# Side-chain swaps in a minibinder against a DUF551 protein

The target was a DUF551 domain-containing protein from Corynebacterium.

Target sequence: MAVFDFDAWAEATKKIPREYIAAALNAVVDRKKAIDLEPQVFAQRNEAAKIYHSAAPHEEHDGVIVWVDPIADFAAYPTGFEVTHLGKRWANISQDVATGEPGVDEAWQEIEPEEVPSE

Starting binder sequence: QKITDESLEKLFIEQMKDPERRKIHKKFMENGYDPEYREKLIEEIKKMPPEEQMKLVYFVVYLLQIVLERLLNQ

The predicted pose of the binder on its target:
Amino acid sequence: MAVFDFDAWAEATKKIPREYIAAALNAVVDRKKAIDLEPQVFAQRNEAAKIYHSAAPHEEHDGVIVWVDPIADFAAYPTGFEVTHLGKRWANISQDVATGEPGVDEAWQEIEPEEVPSE
Amino acid sequence: QKITDESLEKLFIEQMKDPERRKIHKKFMENGYDPEYREKLIEEIKKMPPEEQMKLVYFVVYLLQIVLERLLNQ
């Protein structure tokens, strides 16, 4: 579903059977707890990935790490990391590690190479 | 994924047979929540021979998963 319809959801809640009201409330509370914890989860995944890439062997193209399909989430690319892939430079603009391929995964934004001043 | 959680755990258990890894484990469980401690650990990893760096990286990544799980269950 591309867009959440709150009014439809609110109307549907009027039909929740009495015996399920507590469970329905708990489901919403659990969802909010998960959302509230997202910054900590993202920070943890970014830290694991930073540790991994501090030691993992890599190839470089013009001083930029060549993107490699991550072997696991801890090998994905932290927020703000730059890679080269398919002749382009990409930055992870999301708040989480980027697990997908630059150009496919929306976490990656193509960036322009820094222009070198005349000289 | 190409490395499973099961594979990572197996590597961790094998490394815990080493007394030096057990010392790191104890210190990490006491200090691993501290970003400054983790940055110091990265600096120590970078000083190691290349073949040893990746072994410790896998060990520490697993420890981070344990620490996060504890925080989320508090």

All structures and binding outcomes were computed, and none was tested experimentally.

## Variant 1

Between the starting design and the variant carrying p.Glu6Ala and p.Leu8His, neither was predicted to be the better binder. In the binder's first helix, position 6 had no lasting target contact with either side chain, while His8 lay against target Phe74 as leucine had. Binder Val60 also gained contact with target Ile51. Only an improvement replaced the parent, meaning the best design so far, so these swaps were dropped.

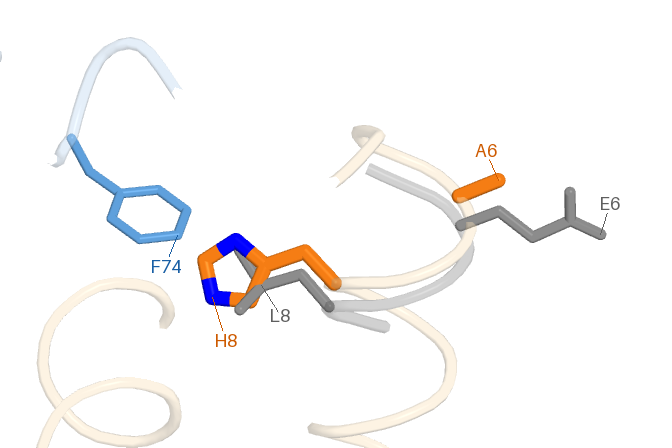
The swaps p.Leu8His and p.Glu6Ala with target Phe74, showing old side chains in gray, new ones in orange and the target's in blue. These views use one predicted model apiece and draw its polar contacts as dashes; the discussion ignores those that don't recur across predictions.

## Variant 2

Predicted engagement of the target by the p.Lys2Leu, p.Leu8Met and p.Val61Ala variant waned sharply. In the parent, Lys2 formed a salt bridge with target Asp69 and rested on target Ile71, while Leu8 and Val61 met target Phe74. The variant could not be placed reliably, so lost charge pairing and thinner packing were only possible explanations.

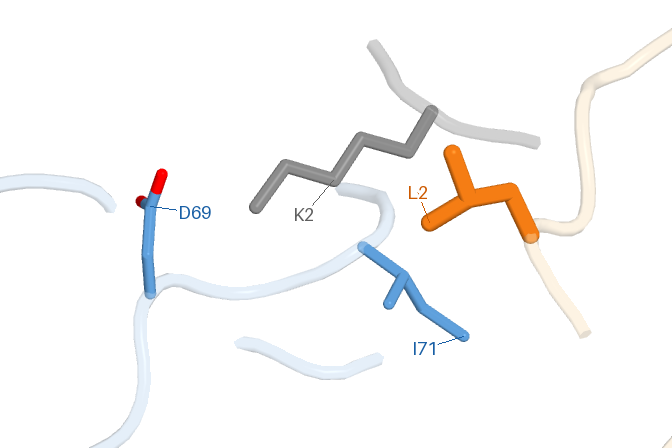
The swap p.Lys2Leu, overlaid on the parent's pose, with target Asp69 and Ile71.

## Variant 3

With p.Gln1Ala, p.Lys2Tyr and p.Met54Leu, the binder was predicted to hold the target less firmly. The parent's Gln1 only grazed target Ile71, whereas its Met54, in helix 4, lay against target Tyr52, Ala55 and Ala56. No dependable arrangement emerged for the variant. Tyrosine could not reproduce Lys2's salt bridge, which may have contributed.

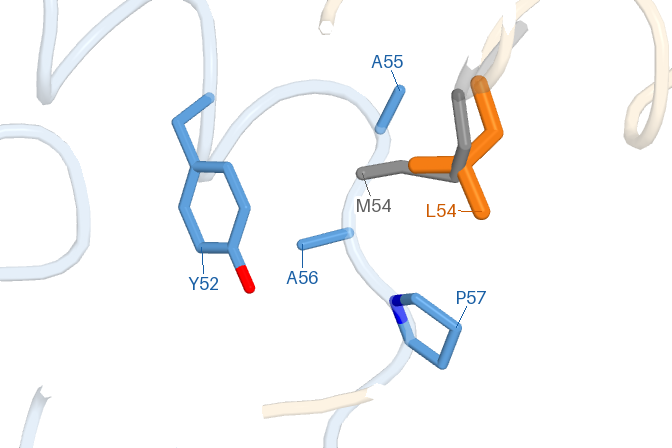
The swap p.Met54Leu with target Tyr52, Ala55, Ala56 and Pro57.

## Variant 4

Owing to p.Gln1Ile, p.Gln53Phe and p.Tyr58Leu together, the modeled complex weakened. In the parent's helix 4, Gln53 had rested on target Ala55 and Tyr58 on target Phe74. The variant's position on the target was uncertain, leaving no new contacts to explain the loss or single out a swap.

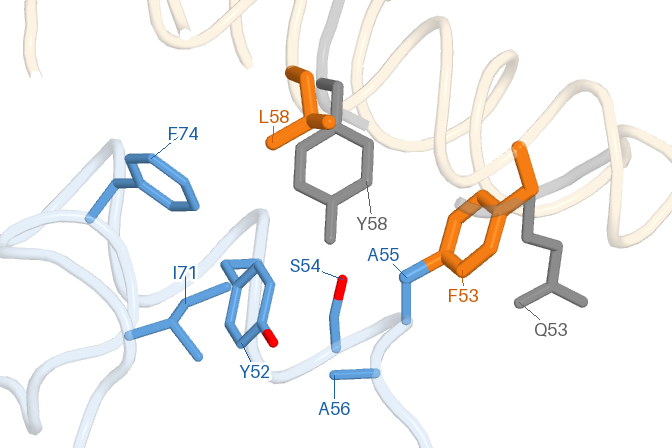
The swaps p.Tyr58Leu and p.Gln53Phe with target residues including Tyr52, Ala55 and Phe74.

## Variant 5

Of the parent and the p.Leu8His, p.Met54Arg and p.Gln65Leu variant, neither was expected to bind better. Binder His8 kept contact with target Phe74. Arg54 gave up methionine's packing and merely brushed target Pro57, while Leu65 skimmed target Ala48. Binder Ile42 and Val57 left target Ile51, but Ile42 reached target Ser54 and, along with binder Ile45, target Ala55. These gains may have offset the losses.

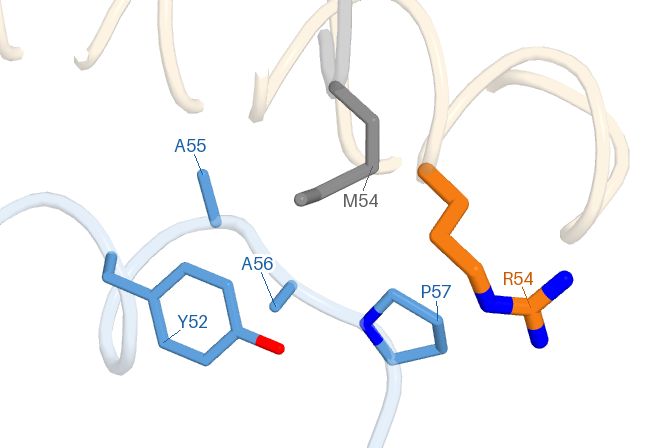
The swap p.Met54Arg with target Tyr52, Ala55, Ala56 and Pro57.

## Variant 6

Computed engagement by the p.Ile42Asn, p.Lys46Thr and p.Val61Arg variant fell steeply. The parent's Ile42 and Val61 had met target Ile51 and Phe74, respectively, and its Lys46 hardly reached target Ser54. The variant had no trustworthy placement. Plausibly, these hydrophobic target residues were poor partners for a polar amide and a long, charged arginine.

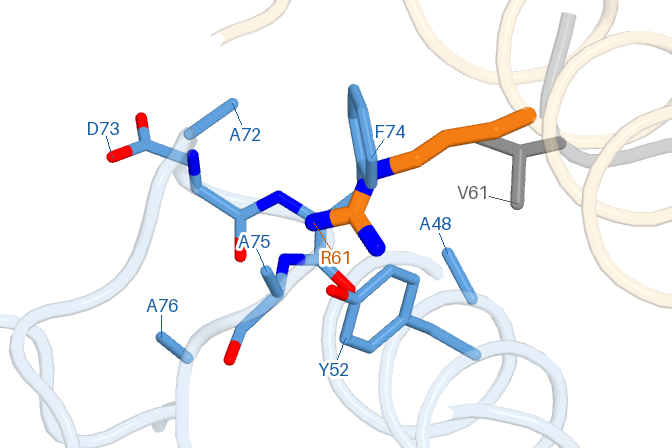
The swap p.Val61Arg, overlaid on the parent's pose, with target residues including Ala48, Tyr52 and Phe74.

## Variant 7

With p.Gln53Leu, p.Tyr58Val and p.Leu64Ser, the binder was expected to hold the target far less firmly. All three lay in helix 4, where the parent's Leu64 covered target Ala48 and hydrogen-bonded through its backbone to target Gln44. Smaller side chains at 58 and 64 might have left gaps, but the modeled complex was too uncertain to show this.

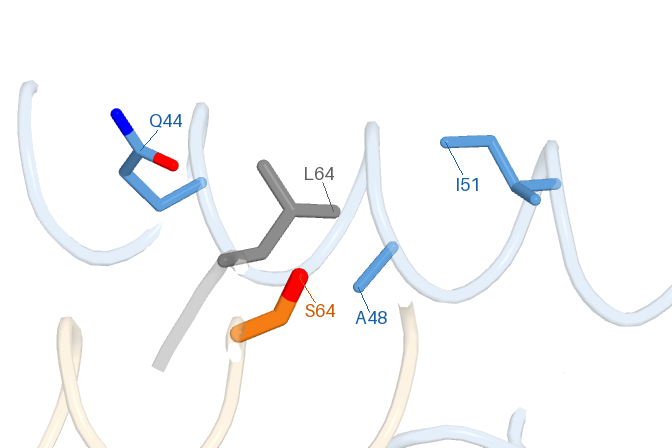
The swap p.Leu64Ser with target Gln44, Ala48 and Ile51.

## Variant 8

The combination of p.Gln1Tyr, p.Gln53Tyr and p.Leu68Thr weakened the predicted complex. Binder Leu68, late in helix 4, had leaned on target Gln44. Threonine is shorter and less suited to helices, either of which could have mattered, but without a reliable structure the cause stayed open.

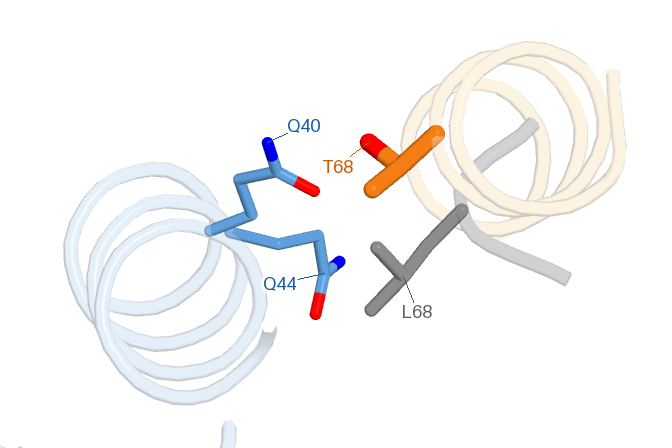
The swap p.Leu68Thr with target Gln40 and Gln44.

## Variant 9

Of the parent and the p.Ile3Leu, p.Tyr58Thr and p.Gln65Ile variant, the better predicted binder was the parent. Its Ile3, in the opening loop, paired backbone to backbone with target Ile71 and nestled against that residue and target Phe74. Its Tyr58 also met Phe74, while Gln65 had no regular partner. Packing around that ring may have suffered, though the variant's placement was unresolved.

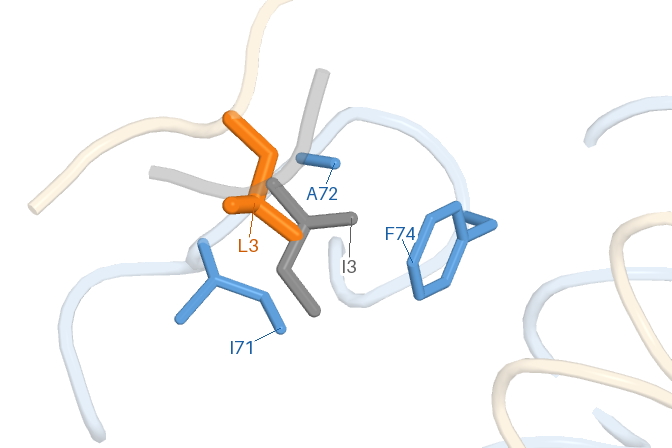
The swap p.Ile3Leu with target Ile71, Ala72 and Phe74.

## Variant 10

Predicted engagement by the p.Ile42Val, p.Tyr58Leu and p.Leu68Gln variant intensified greatly, and it became the parent. Binder Gln68 kept leucine's packing against target Gln44 and added hydrogen bonds, from its own backbone to that residue and from its side chain to that residue's backbone. An amide can donate and accept hydrogen bonds, which probably suited this polar site.

Binder Leu58 still met target Phe74, and position 42, in helix 3, shifted from target Ile51 to Ser54 and Ala55. Binder Arg38, Ile45 and Pro50 gained contact with target Ile51, Ala55 and Pro57, respectively, while Met54 left target Ala55 and Val57 left target Ile51. No single swap could take the credit.

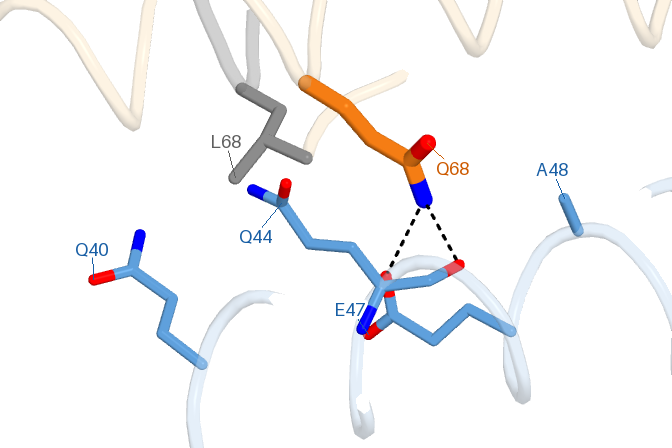
The swap p.Leu68Gln with target Gln40, Gln44, Glu47 and Ala48.

## Variant 11

With p.Met48Leu, p.Val57Ile and p.Gln68Asn, the binder's predicted hold was far less firm. Its loop position 48 still had no steady partner, and Ile57 kept valine's contacts with target Tyr52, Ala55 and Ala56. Asn68 still hydrogen-bonded to target Gln44, but the bonds involving backbone vanished, perhaps because asparagine is one carbon shorter. Binder Pro50 and Met54 also left target Pro57, and Arg38's packing moved from target Ile51 to Glu47.

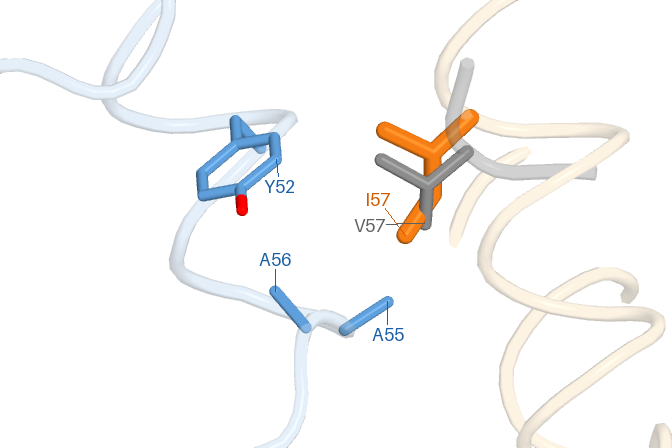
The swap p.Val57Ile with target Tyr52, Ala55 and Ala56.

## Variant 12

Owing to p.Gln53Arg and p.Leu71Gln, the modeled complex strengthened, and both swaps were carried forward. Near the end of helix 4, binder Leu71 had only skimmed target Gln40 and Gln44, whereas Gln71 hydrogen-bonded to Gln44. Arg53, like the glutamine before it, lightly touched target Ala55 and Pro57. The new bond was the likelier explanation, although neither swap was tested alone.

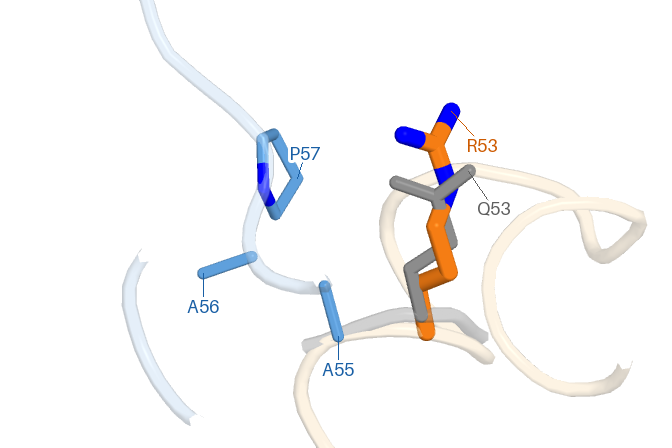
The swap p.Gln53Arg with target Ala55, Ala56 and Pro57.

## Variant 13

Of the parent and the p.Leu8His, p.Leu41Ile and p.Met48Asn variant, the better predicted binder was the variant, which became the new parent. Binder His8 met target Phe74 as leucine had, positions 41 and 48 lacked steady contacts before and after, and Ile3 lost its contact with Phe74. These contacts did not explain the gain, and His8 had earlier appeared in two neutral variants.

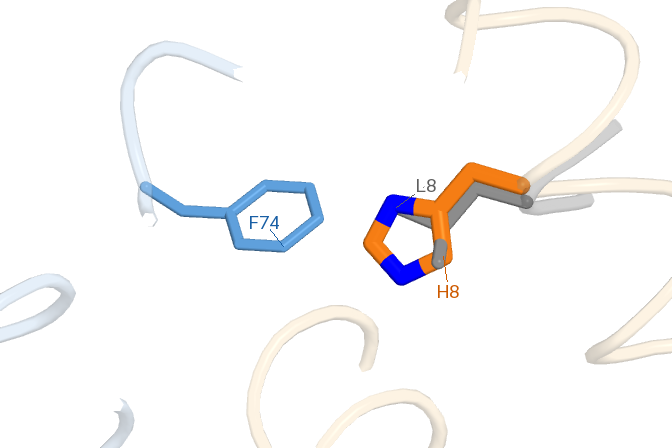
The swap p.Leu8His with target Phe74.

## Variant 14

Modeled engagement by the p.Arg53Tyr, p.Gln65Met and p.Gln68Ser variant waned markedly. The parent's Gln68 now hydrogen-bonded to target Glu47 as well as Gln44. Ser68 kept only packing against Gln44, probably lacking the reach for more. Binder position 53 moved from target Pro57 to Ala55, and position 65 still just grazed target Phe74. Binder Val42 and Ile45 also left target Ala55, and Pro50 left target Pro57.

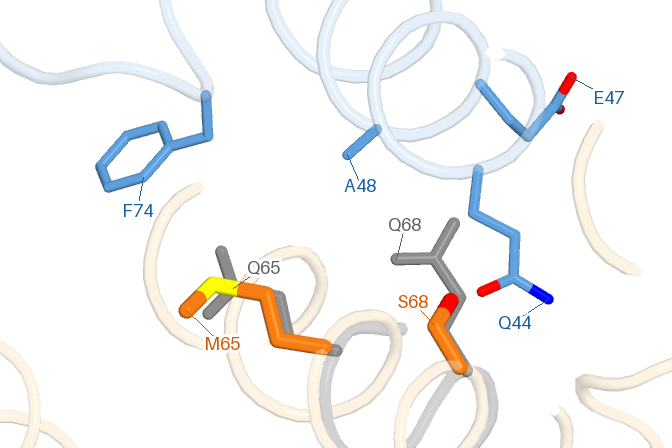
The swaps p.Gln68Ser and p.Gln65Met with target Gln44, Glu47, Ala48 and Phe74.

## Variant 15

With p.Leu64Gln and p.Gln68Ile, the binder was predicted to hold the target much less firmly. Its Gln64 kept contact with target Ala48 and added Ile51, but Ile68 lay against target Gln44 without hydrogen bonds. Binder Val42 lost target Ile51, and Pro50 lost target Pro57. New packing of binder Lys46 on target Ala55 and Val61 on target Tyr52 apparently could not compensate.

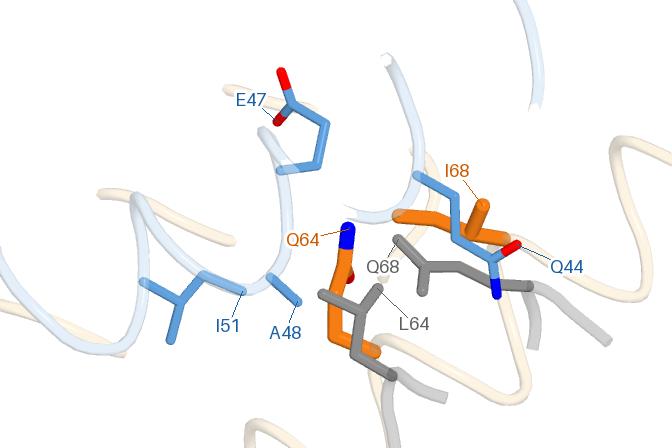
The swaps p.Gln68Ile and p.Leu64Gln with target Gln44, Glu47, Ala48 and Ile51.

## Variant 16

Owing to p.Ile3Val, p.Ile45Val and p.Arg53Phe, the computed complex weakened greatly. Binder Val3 preserved the backbone pairing with target Ile71 and reached target Phe74. However, the shorter Val45 scarcely met target Ala55, and Phe53 lost arginine's contact with target Pro57. Binder Pro50 and Val57 left target Pro57 and Ala56, respectively, and binder Gln71 lost its bond to target Gln44, suggesting a widespread loosening.

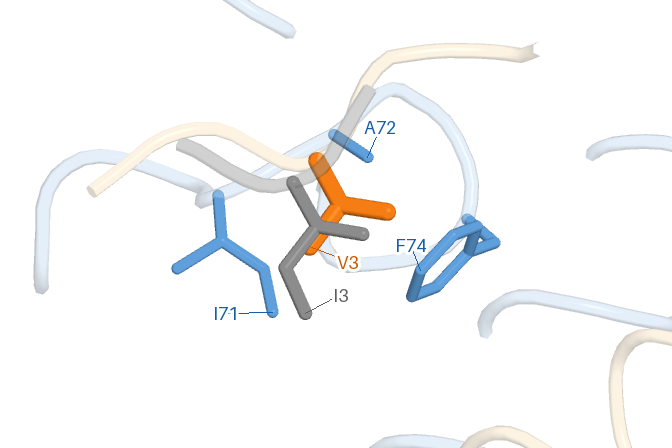
The swap p.Ile3Val with target Ile71, Ala72 and Phe74.

## Variant 17

Between the parent and the p.Arg38Tyr, p.Val57Ile and p.Gln68Met variant, the parent was predicted to bind better. In binder helix 3, Tyr38 stayed against target Ile51 but forfeited the salt bridge to target Glu47. Met68 lay along target Gln44 and Glu47 and kept the bond from its own backbone, but lost glutamine's side-chain bonds. Ile57 matched valine's contacts, while packing elsewhere was reshuffled and binder Pro50 again left target Pro57. The missing polar contacts probably contributed.

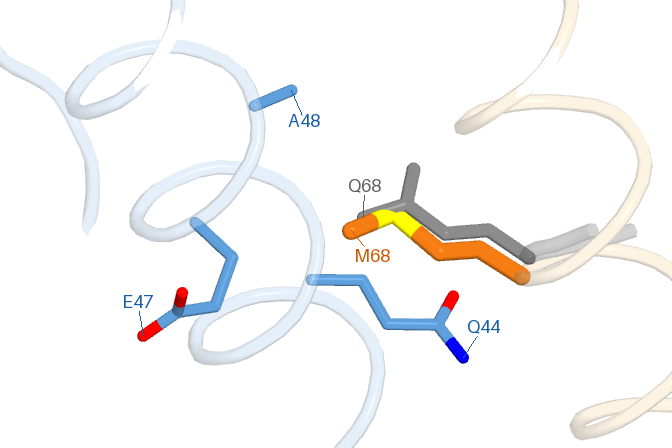
The swap p.Gln68Met with target Gln44, Glu47 and Ala48.

## What the target wants from a binder

The best design was variant 13, predicted to bind far better than the start. It carried p.Leu8His, p.Leu41Ile, p.Ile42Val, p.Met48Asn, p.Gln53Arg, p.Tyr58Leu, p.Leu68Gln and p.Leu71Gln.

Final binder sequence: QKITDESHEKLFIEQMKDPERRKIHKKFMENGYDPEYREKIVEEIKKNPPEERMKLVLFVVYLLQIVQERQLNQ

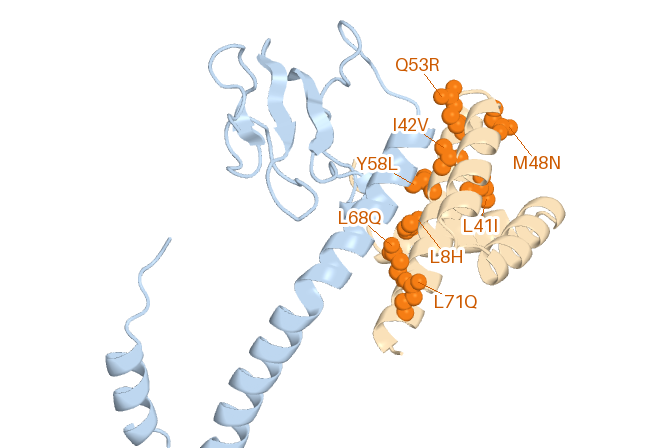
The whole final complex, with the target pale blue, the binder pale orange and side chains that differ from the start as orange spheres.

Because swaps always came in groups, preferences at single positions remained inferences. Around target Gln44 and Glu47, the predictions favored long polar side chains: glutamine at binder positions 68 and 71, and arginine at 38. Every variant that replaced Gln68, whether with asparagine, serine, isoleucine or methionine, fared worse.

From target Ala48 to Pro57, they favored mostly nonpolar packing by binder Val42, Ile45, Pro50, Met54, Val57 and Leu64, with Arg53 alongside. Once binder Pro50 had reached target Pro57, every losing variant lacked that contact. At target Phe74, they favored keeping binder Val61, and accepted leucine at 58 and histidine or leucine at 8. Binder Lys2 supplied a positive charge for target Asp69, and Ile3 a backbone partner for target Ile71.

The predictions disfavored variants that removed the charge at binder position 2 or 38, put an aromatic ring at 53, made 42 or 64 polar, or exchanged Val61 for a much smaller or a charged side chain.